The target is a 5'-deoxynucleotidase, an enzyme that removes phosphate from deoxynucleotides. Its binding site here consists mainly of a proline-containing loop and the neighboring helices, which present hydrophobic side chains bordered by charged ones.

Target sequence: MSHFFAYISRLRWIKRWGLMRNAIDENVATHSWEVATLAHALALIRNEQFGGSVNADRIAAAALYHDATEVITGDLPTPVKYHSKVMRQAFGDIEHKAEAELLALLPPHLQKVFAPYVQESALGEEEKKLIKAADRLSAWLKCRAEVAAGNREFEPATAQIHRRLTEETLPEVAYFLEVFAPSYDQPLDNLLG

The starting design, a 63-residue minibinder with two helices: HLSPEERESLRRDLEEFLRAAQARRQFFIEAARRNGNPANYLSYAPLFSTLIDEIEEELRELQ

Predicted starting complex, target first:
């Protein structure tokens, strides 16, 4: 008997944004779904509009698992990348151990076919870039939704994350921000028009 | 070369990360003791201690 999927299913109990007053509940499972759909969209946009050749389905599947280790580590707020190589290595050691332990829950014959989706090290640089961009985009959309609902607590995070999105200048992200993002504030009745 | 706003934002992020890391380290210690599962859970405690030490060093450098 393998406990892998029962363990992964616990992501729905890990609350994100835990210190903020949230109008919109988000757990790691709903977050992972949104990041996967956004990463898939960014990859398809790159291929269709900007001459890319990434495997969009592969990227989406990997994005579903990108926070799976949080069933072991808990939701740890993302550290600011630019400040410490040693801190990033220390956090990486924890994540690598958790990845290995998650994989070890699978039957031995399935471990190597799941490893490309569970282990961050199996991702190429462009795949990581797209998943990270999707993660930031998801966080920004969440923050905008909270601000639009009157929650001023999210205003600084909205500005900070937007700056990170624009500094990481991927043309598919810019396309998404122009074409898709504005309608997130629309009421449901307007969306089919 | 951080602006005052960037420095304050980073301090808040690191403090939140520190609190989460400390709580999770304590969770592993207590879970290992309660469940008799020291090999799996207790082995995370020193890794989290290393992470906590590095976060604290970064916070000291911001003062």
């Amino acid at each position: 008997m393998s406990h892998f999927f029962a363990y992964i299913s616990r992501l729905r109990w890990i609350k994100r944004w835990g210190l903020m007053r949230n109008a919109i509940d988000e757990n790691v499972a709903t977050h992972s779904w949104e990041v996967a759909t956004l990463a898939h969209a960014l990859a398809l946009i790159r291929n269709e509009q900007f001459g890319g050749s990434v495997n969009a389905d592969r990227i989406a599947a990997a994005a579903l698992y990108h926070d799976a280790t949080e069933v072991i580590t808990g939701d740890l707020p993302t550290p600011v990348k630019y400040h410490s190589k040693v801190m990033r290595q220390a956090f990486g050691d924890i994540e690598h151990k958790a990845e290995a332990e998650l994989l070890a829950l699978l039957p031995p014959h399935l471990q190597k076919v799941f490893a490309p989706y569970v282990q961050e090290s199996a991702l190429g640089e462009e795949e990581k870039k797209l998943i990270k961009a999707a993660d930031r985009l998801s966080a920004w959309l969440k923050c905008r939704a909270e601000v639009a609902a009157g929650n001023r607590e999210f205003e600084p995070a909205t500005a900070q994350i937007h700056r990170r999105l624009t500094e990481e200048t991927l043309p598919e992200v810019a396309y998404f921000l122009e074409v898709f993002a504005p309608s997130y504030d629309q009421p449901l009745d307007n969306l089919l028009g | 070369h951080l602006s005052p706003e960037e420095r304050e934002s980073l301090r808040r992020d690191l403090e939140e990360f520190l609190r989460a890391a400390q709580a999770r380290r304590q969770f592993f210690i207590e879970a290992a003791r309660r469940n008799g599962n020291p090999a799996n859970y207790l082995s995370y405690a020193p890794l989290f201690s290393t992470l906590i030490d590095e976060i604290e060093e970064e916070l000291r450098e911001l003062q």

The structures are computed, so every effect on binding is a prediction rather than a measurement. Each step edits the parent sequence, meaning the best binder so far.

The first step, L14V+E16I, alters two residues in binder helix 1: L14 rests on target M87, and E16 on target L19 and P77. Carrying both edits, the binder forms a predicted interaction that about matches the parent's. V14 touches target P79 instead, while I16 keeps only L19. The exchange seems to offer no net gain and is not kept.

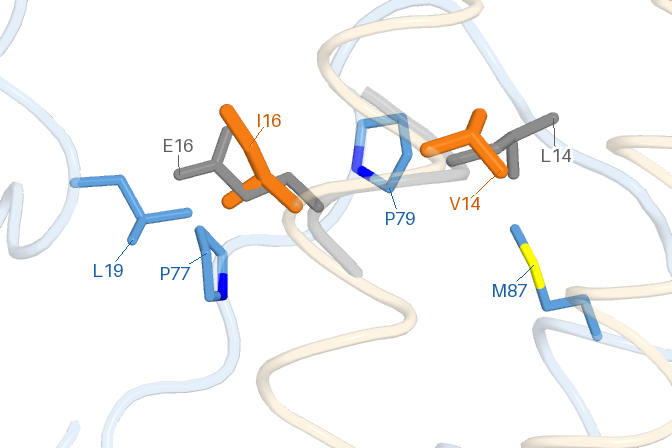
L14V+E16I near target L19, P77, P79 and M87, with old side chains gray, new ones orange and target residues blue. Dashes in these pictures mark polar contacts in a single prediction; the text follows the consensus of the predictions, so the two can differ.

F17L replaces a helix 1 ring nestled among target L76, P77, P79, M87 and F91. The binder bearing it is predicted to perform like the parent, which stays. Leucine reaches all of these but M87, suggesting that an aliphatic side chain can do most of the ring's work.

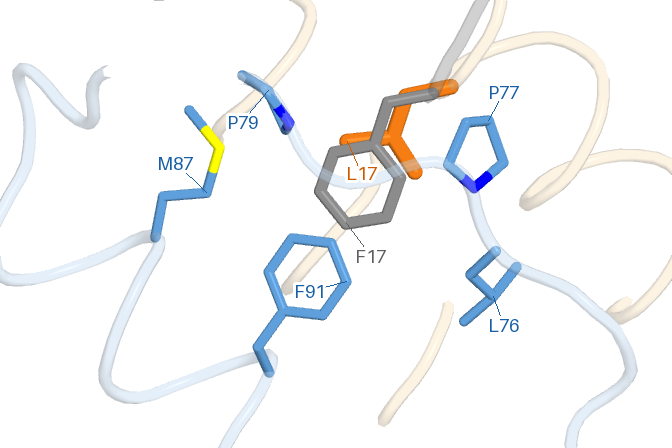
F17L among target L76, P77, P79, M87 and F91.

In helix 2, L47F changes a leucine lying against target I94 and K97. The edit appears detrimental to modeled binding and is dropped. The ring meets target D93 and K97 but leaves I94, probably trading good hydrophobic packing for more polar surroundings.

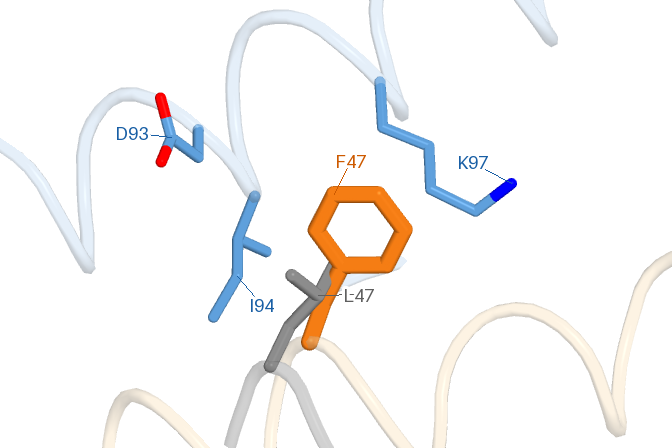
L47F beside target D93, I94 and K97.

R19V+I55Y edits a helix 1 arginine that grazes target L19 and a helix 2 isoleucine touching target M87. With this pair, the predicted interaction is far weaker than the parent's. V19 remains peripheral and Y55 adds target P79, but binder L14 loses M87 and binder F17 loses P79. The bulky tyrosine may displace its neighbors, although neither edit is tested alone.

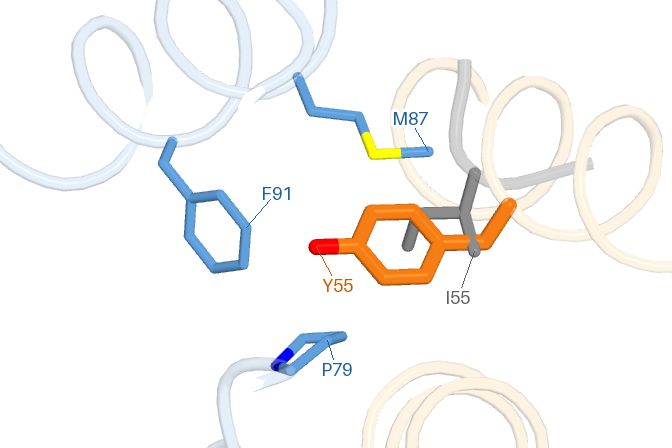
I55Y with target P79, M87 and F91.

F17W enlarges the binder ring seated between the target loop and target M87 and F91. This binder is predicted to underperform the parent. Tryptophan touches target P77, V80 and M87, giving up L76, P79 and F91, while binder E16 and A20 lose P77. Since leucine is tolerated, the indole is probably too large.

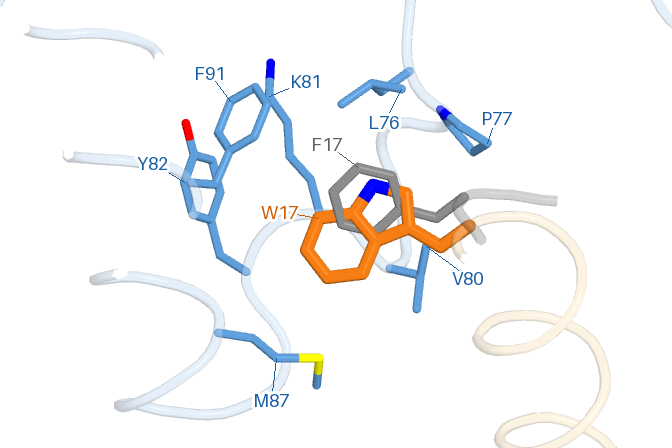
F17W near target L76, P77, V80, M87 and F91.

F28Y+I55K changes the binder's contacts with target I72, from helix 1, and M87, from helix 2. The pair appears severely detrimental to predicted binding. No reliable bound arrangement emerges, so new contacts cannot be described. Placing a hydroxyl and a charge against nonpolar partners could be costly, but the cause is unresolved.

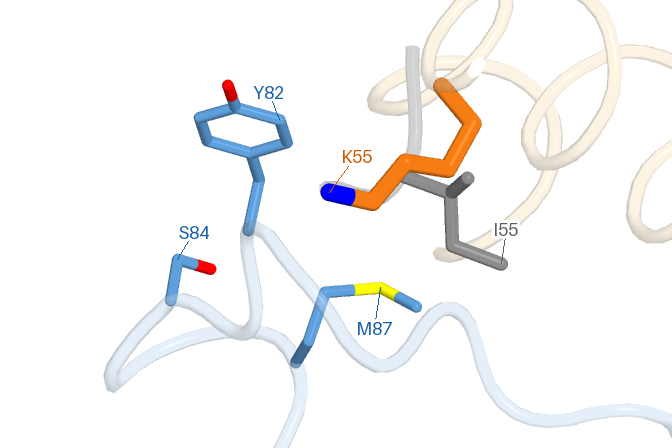
I55K with target Y82, S84 and M87.

In L10V+Y44K, the helix 1 leucine has no lasting target contact, whereas the helix 2 tyrosine lies against target I72, I94, K97 and E101, hydrogen bonding to E101 and the A98 backbone. The edited binder's computed interaction is much weaker than the parent's. V10 finds no steady partner, and K44 forms a salt bridge with E101 but loses I94 and A98. An ion pair likely cannot replace the ring and its hydroxyl.

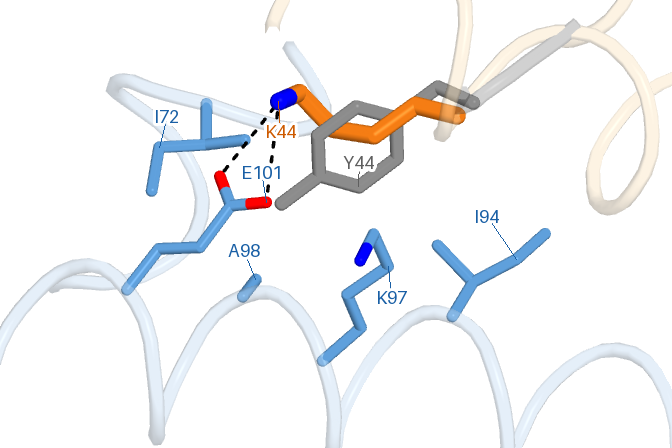
Y44K among target I72, I94, K97, A98 and E101.

L47I moves a branch in the helix 2 side chain that spans target I94 and K97. The resulting binder is predicted to fall far short of the parent. I47 retains only I94, while binder Y44 loses I94 and binder L51 loses target F91. Branching close to the backbone may disturb packing along the helix even when size is conserved.

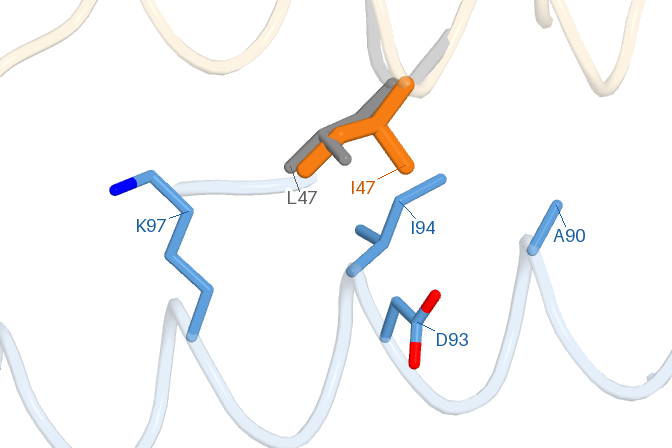
L47I near target A90, D93, I94 and K97.

A20V+S43W enlarges two small binder residues: A20 in helix 1 abuts target P77, and S43 in helix 2 hydrogen bonds to target K97. The combination appears highly detrimental to modeled binding. V20 shifts to target L76, and W43 leans on K97 and E101 without the hydrogen bond. Crowding at the loop, the lost bond or both could be responsible.

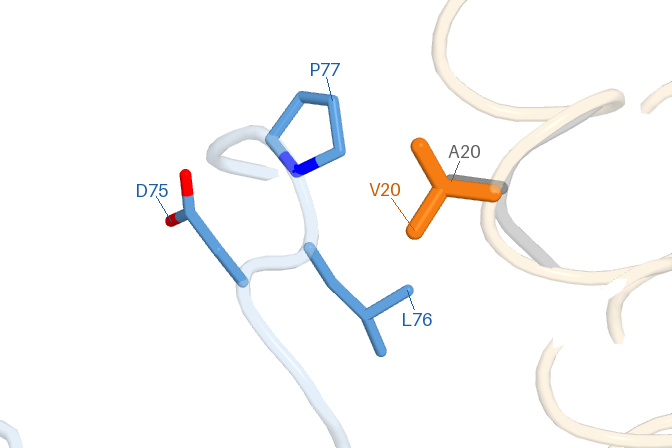
A20V beside target D75, L76 and P77.

D13E lengthens a helix 1 acid that forms a salt bridge with target R164. Carrying it, the binder forms a stronger predicted interaction and becomes the parent sequence. E13 leaves R164, settles against target P79 and V80, and hydrogen bonds to the V80 backbone and to Q160. The extra methylene probably brings these partners within reach, outweighing the lost salt bridge and a lost hydrogen bond between binder E58 and target S84.

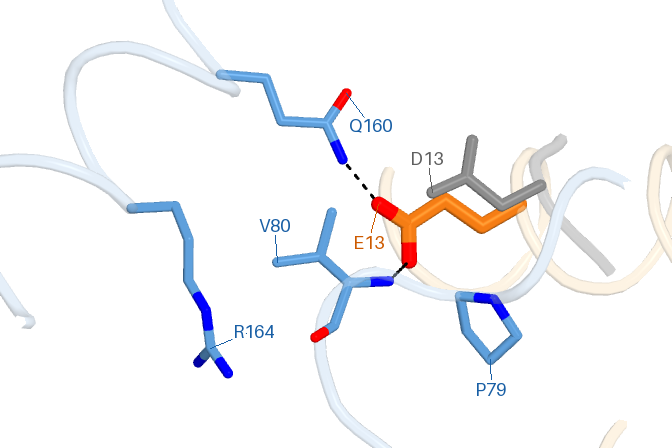
D13E with target P79, V80, Q160 and R164.

S43D+Y44K replaces the helix 2 neighbors that hydrogen bond to target K97 and E101. The binder bearing them is predicted to underperform the new parent by a wide margin. Both form salt bridges, D43 with K97 and K44 with E101, yet D43 also sits near the like charge of E101, and K44 misses target I94. Two large losses sharing Y44K point to the tyrosine's importance without isolating it.

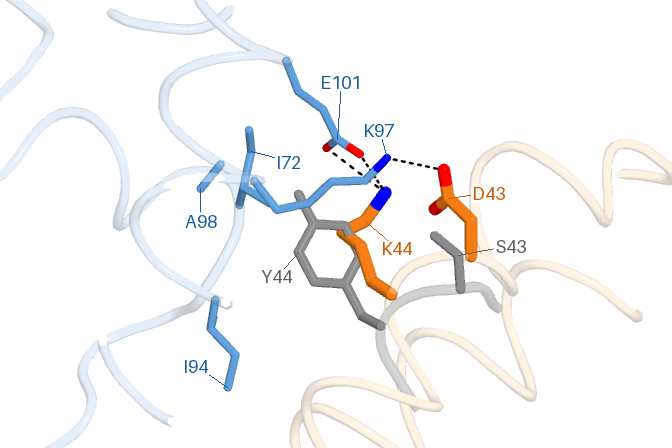
S43D+Y44K near target I72, I94, K97 and E101.

Early in helix 1, S9E replaces a serine hydrogen bonded to target Q160. The edit appears inconsequential for predicted binding and is not adopted. Glutamate pairs with target R163 instead, apparently exchanging one polar contact for another of similar worth.

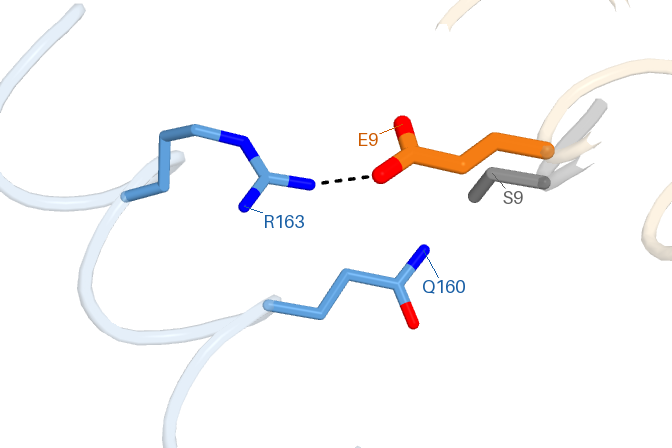
S9E beside target Q160 and R163.

E6N+L47S alters a helix 1 glutamate that brushes target R163 and the helix 2 leucine on target I94 and K97. With these edits, the modeled interaction is far weaker than the parent's. N6 has no persistent contact, and S47 touches only I94. Serine probably covers too little of this surface, in keeping with the other losses at position 47, though E6N may contribute.

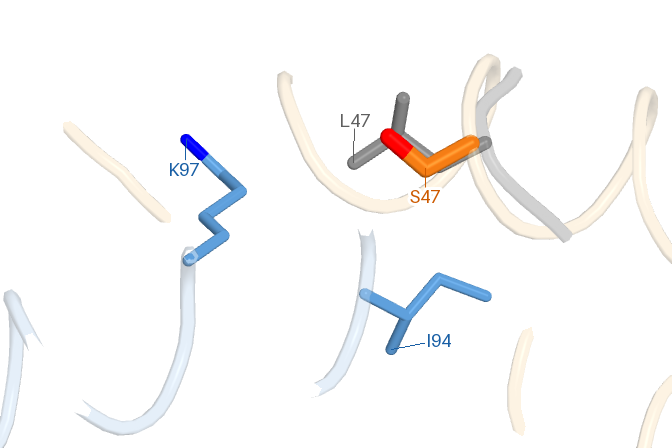
L47S with target I94 and K97.

E16F+E54L removes two binder acids, one in helix 1 skimming target P77 and one in helix 2 resting on target V86 and M87. This binder is expected to underperform the parent. F16 contacts target L19 and P77, and L54 keeps the same partners, but binder S9 and E13 lose their hydrogen bonds to the target. The added hydrophobic bulk may shift helix 1 away from those bonds.

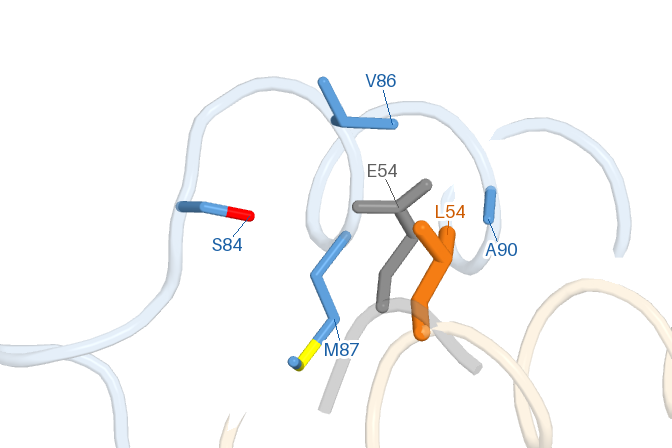
E54L near target S84, V86, M87 and A90.

L2M+L10Y changes two binder leucines near target H83: L2, in the N-terminal loop, scarcely reaches it, while L10 in helix 1 now rests against it. The pair appears beneficial to predicted binding and joins D13E in the parent sequence. M2 makes fuller contact with H83, and Y10 spans target P79 and H83 and hydrogen bonds to the H83 backbone. Broader coverage of the loop is the likely gain, though each edit's share is unknown.

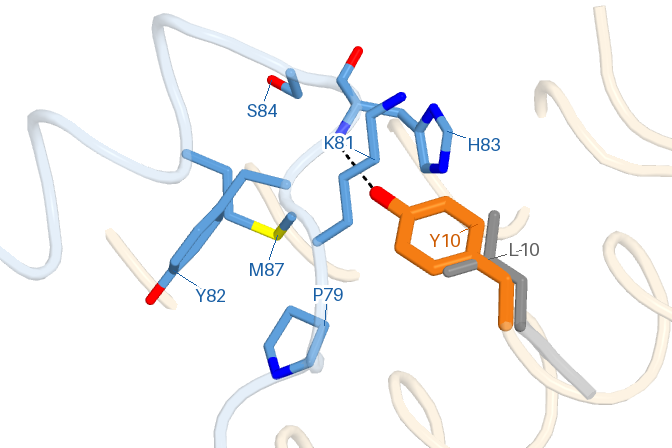
L10Y alongside target P79, Y82 and H83.

S9E returns in this parent, where the serine only grazes target Q160. Carrying it, the binder forms a computed interaction comparable to the parent's, and serine stays. E9 again pairs with target R163, while binder E13 loses its bond to the target V80 backbone, so the effects may cancel.

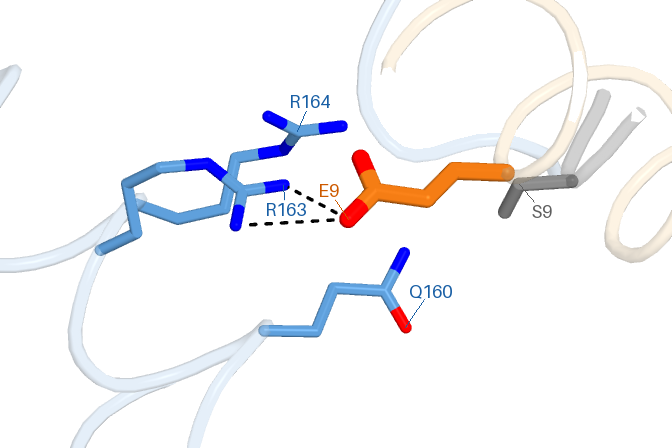
S9E with target Q160, R163 and R164.

E54H replaces the helix 2 glutamate lying over target V86 and M87. The binder bearing it is predicted to perform like the parent, which is retained. Histidine touches the same two residues, suggesting that this contact does not need a negative charge.

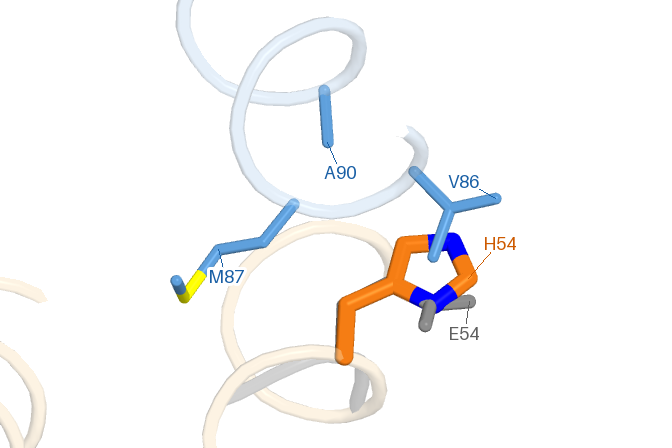
E54H beside target V86, M87 and A90.

The best design overall, predicted to bind better than the start, carries L2M+L10Y+D13E: HMSPEERESYRRELEEFLRAAQARRQFFIEAARRNGNPANYLSYAPLFSTLIDEIEEELRELQ

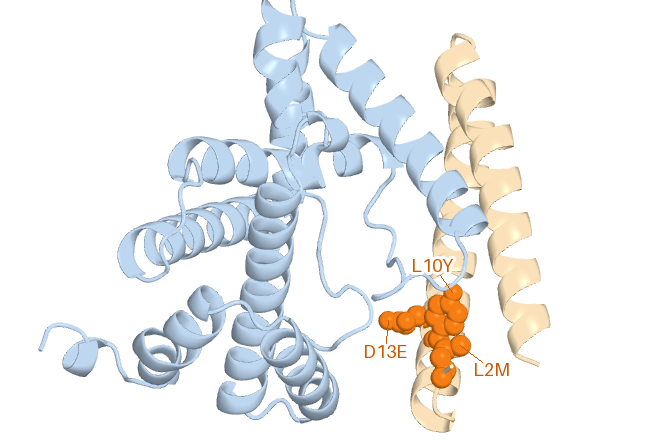
The final complex, with the target pale blue, the binder pale orange and the side chains changed by L2M+L10Y+D13E as orange spheres.

The predictions favor a binder that fits the target's hydrophobic surface closely and hydrogen bonds to its backbone. Along the target loop, they favor glutamate at binder position 13 to reach V80, and tyrosine at 10 together with methionine at 2 to cover H83. Position 17 accepts phenylalanine or leucine against target L76, P77 and F91. On helix 2, the preferred residues are leucine at 47 and, judging from paired edits, tyrosine at 44, both against target I94 and K97. Binder R24 bonds to the backbone of target I72 and T73, and binder F48 and L51 extend the hydrophobic face, though these three are untested.

The predictions disfavor tryptophan at binder position 17 and a larger, smaller or differently branched residue at 47. Paired edits also caution against lysine at 44, tyrosine or lysine at 55, added bulk at 20 and 43, and combining phenylalanine at 16 with leucine at 54. None of the designs that add a salt bridge improves predicted binding, so such pairs seem a poor trade for close packing or an existing backbone hydrogen bond.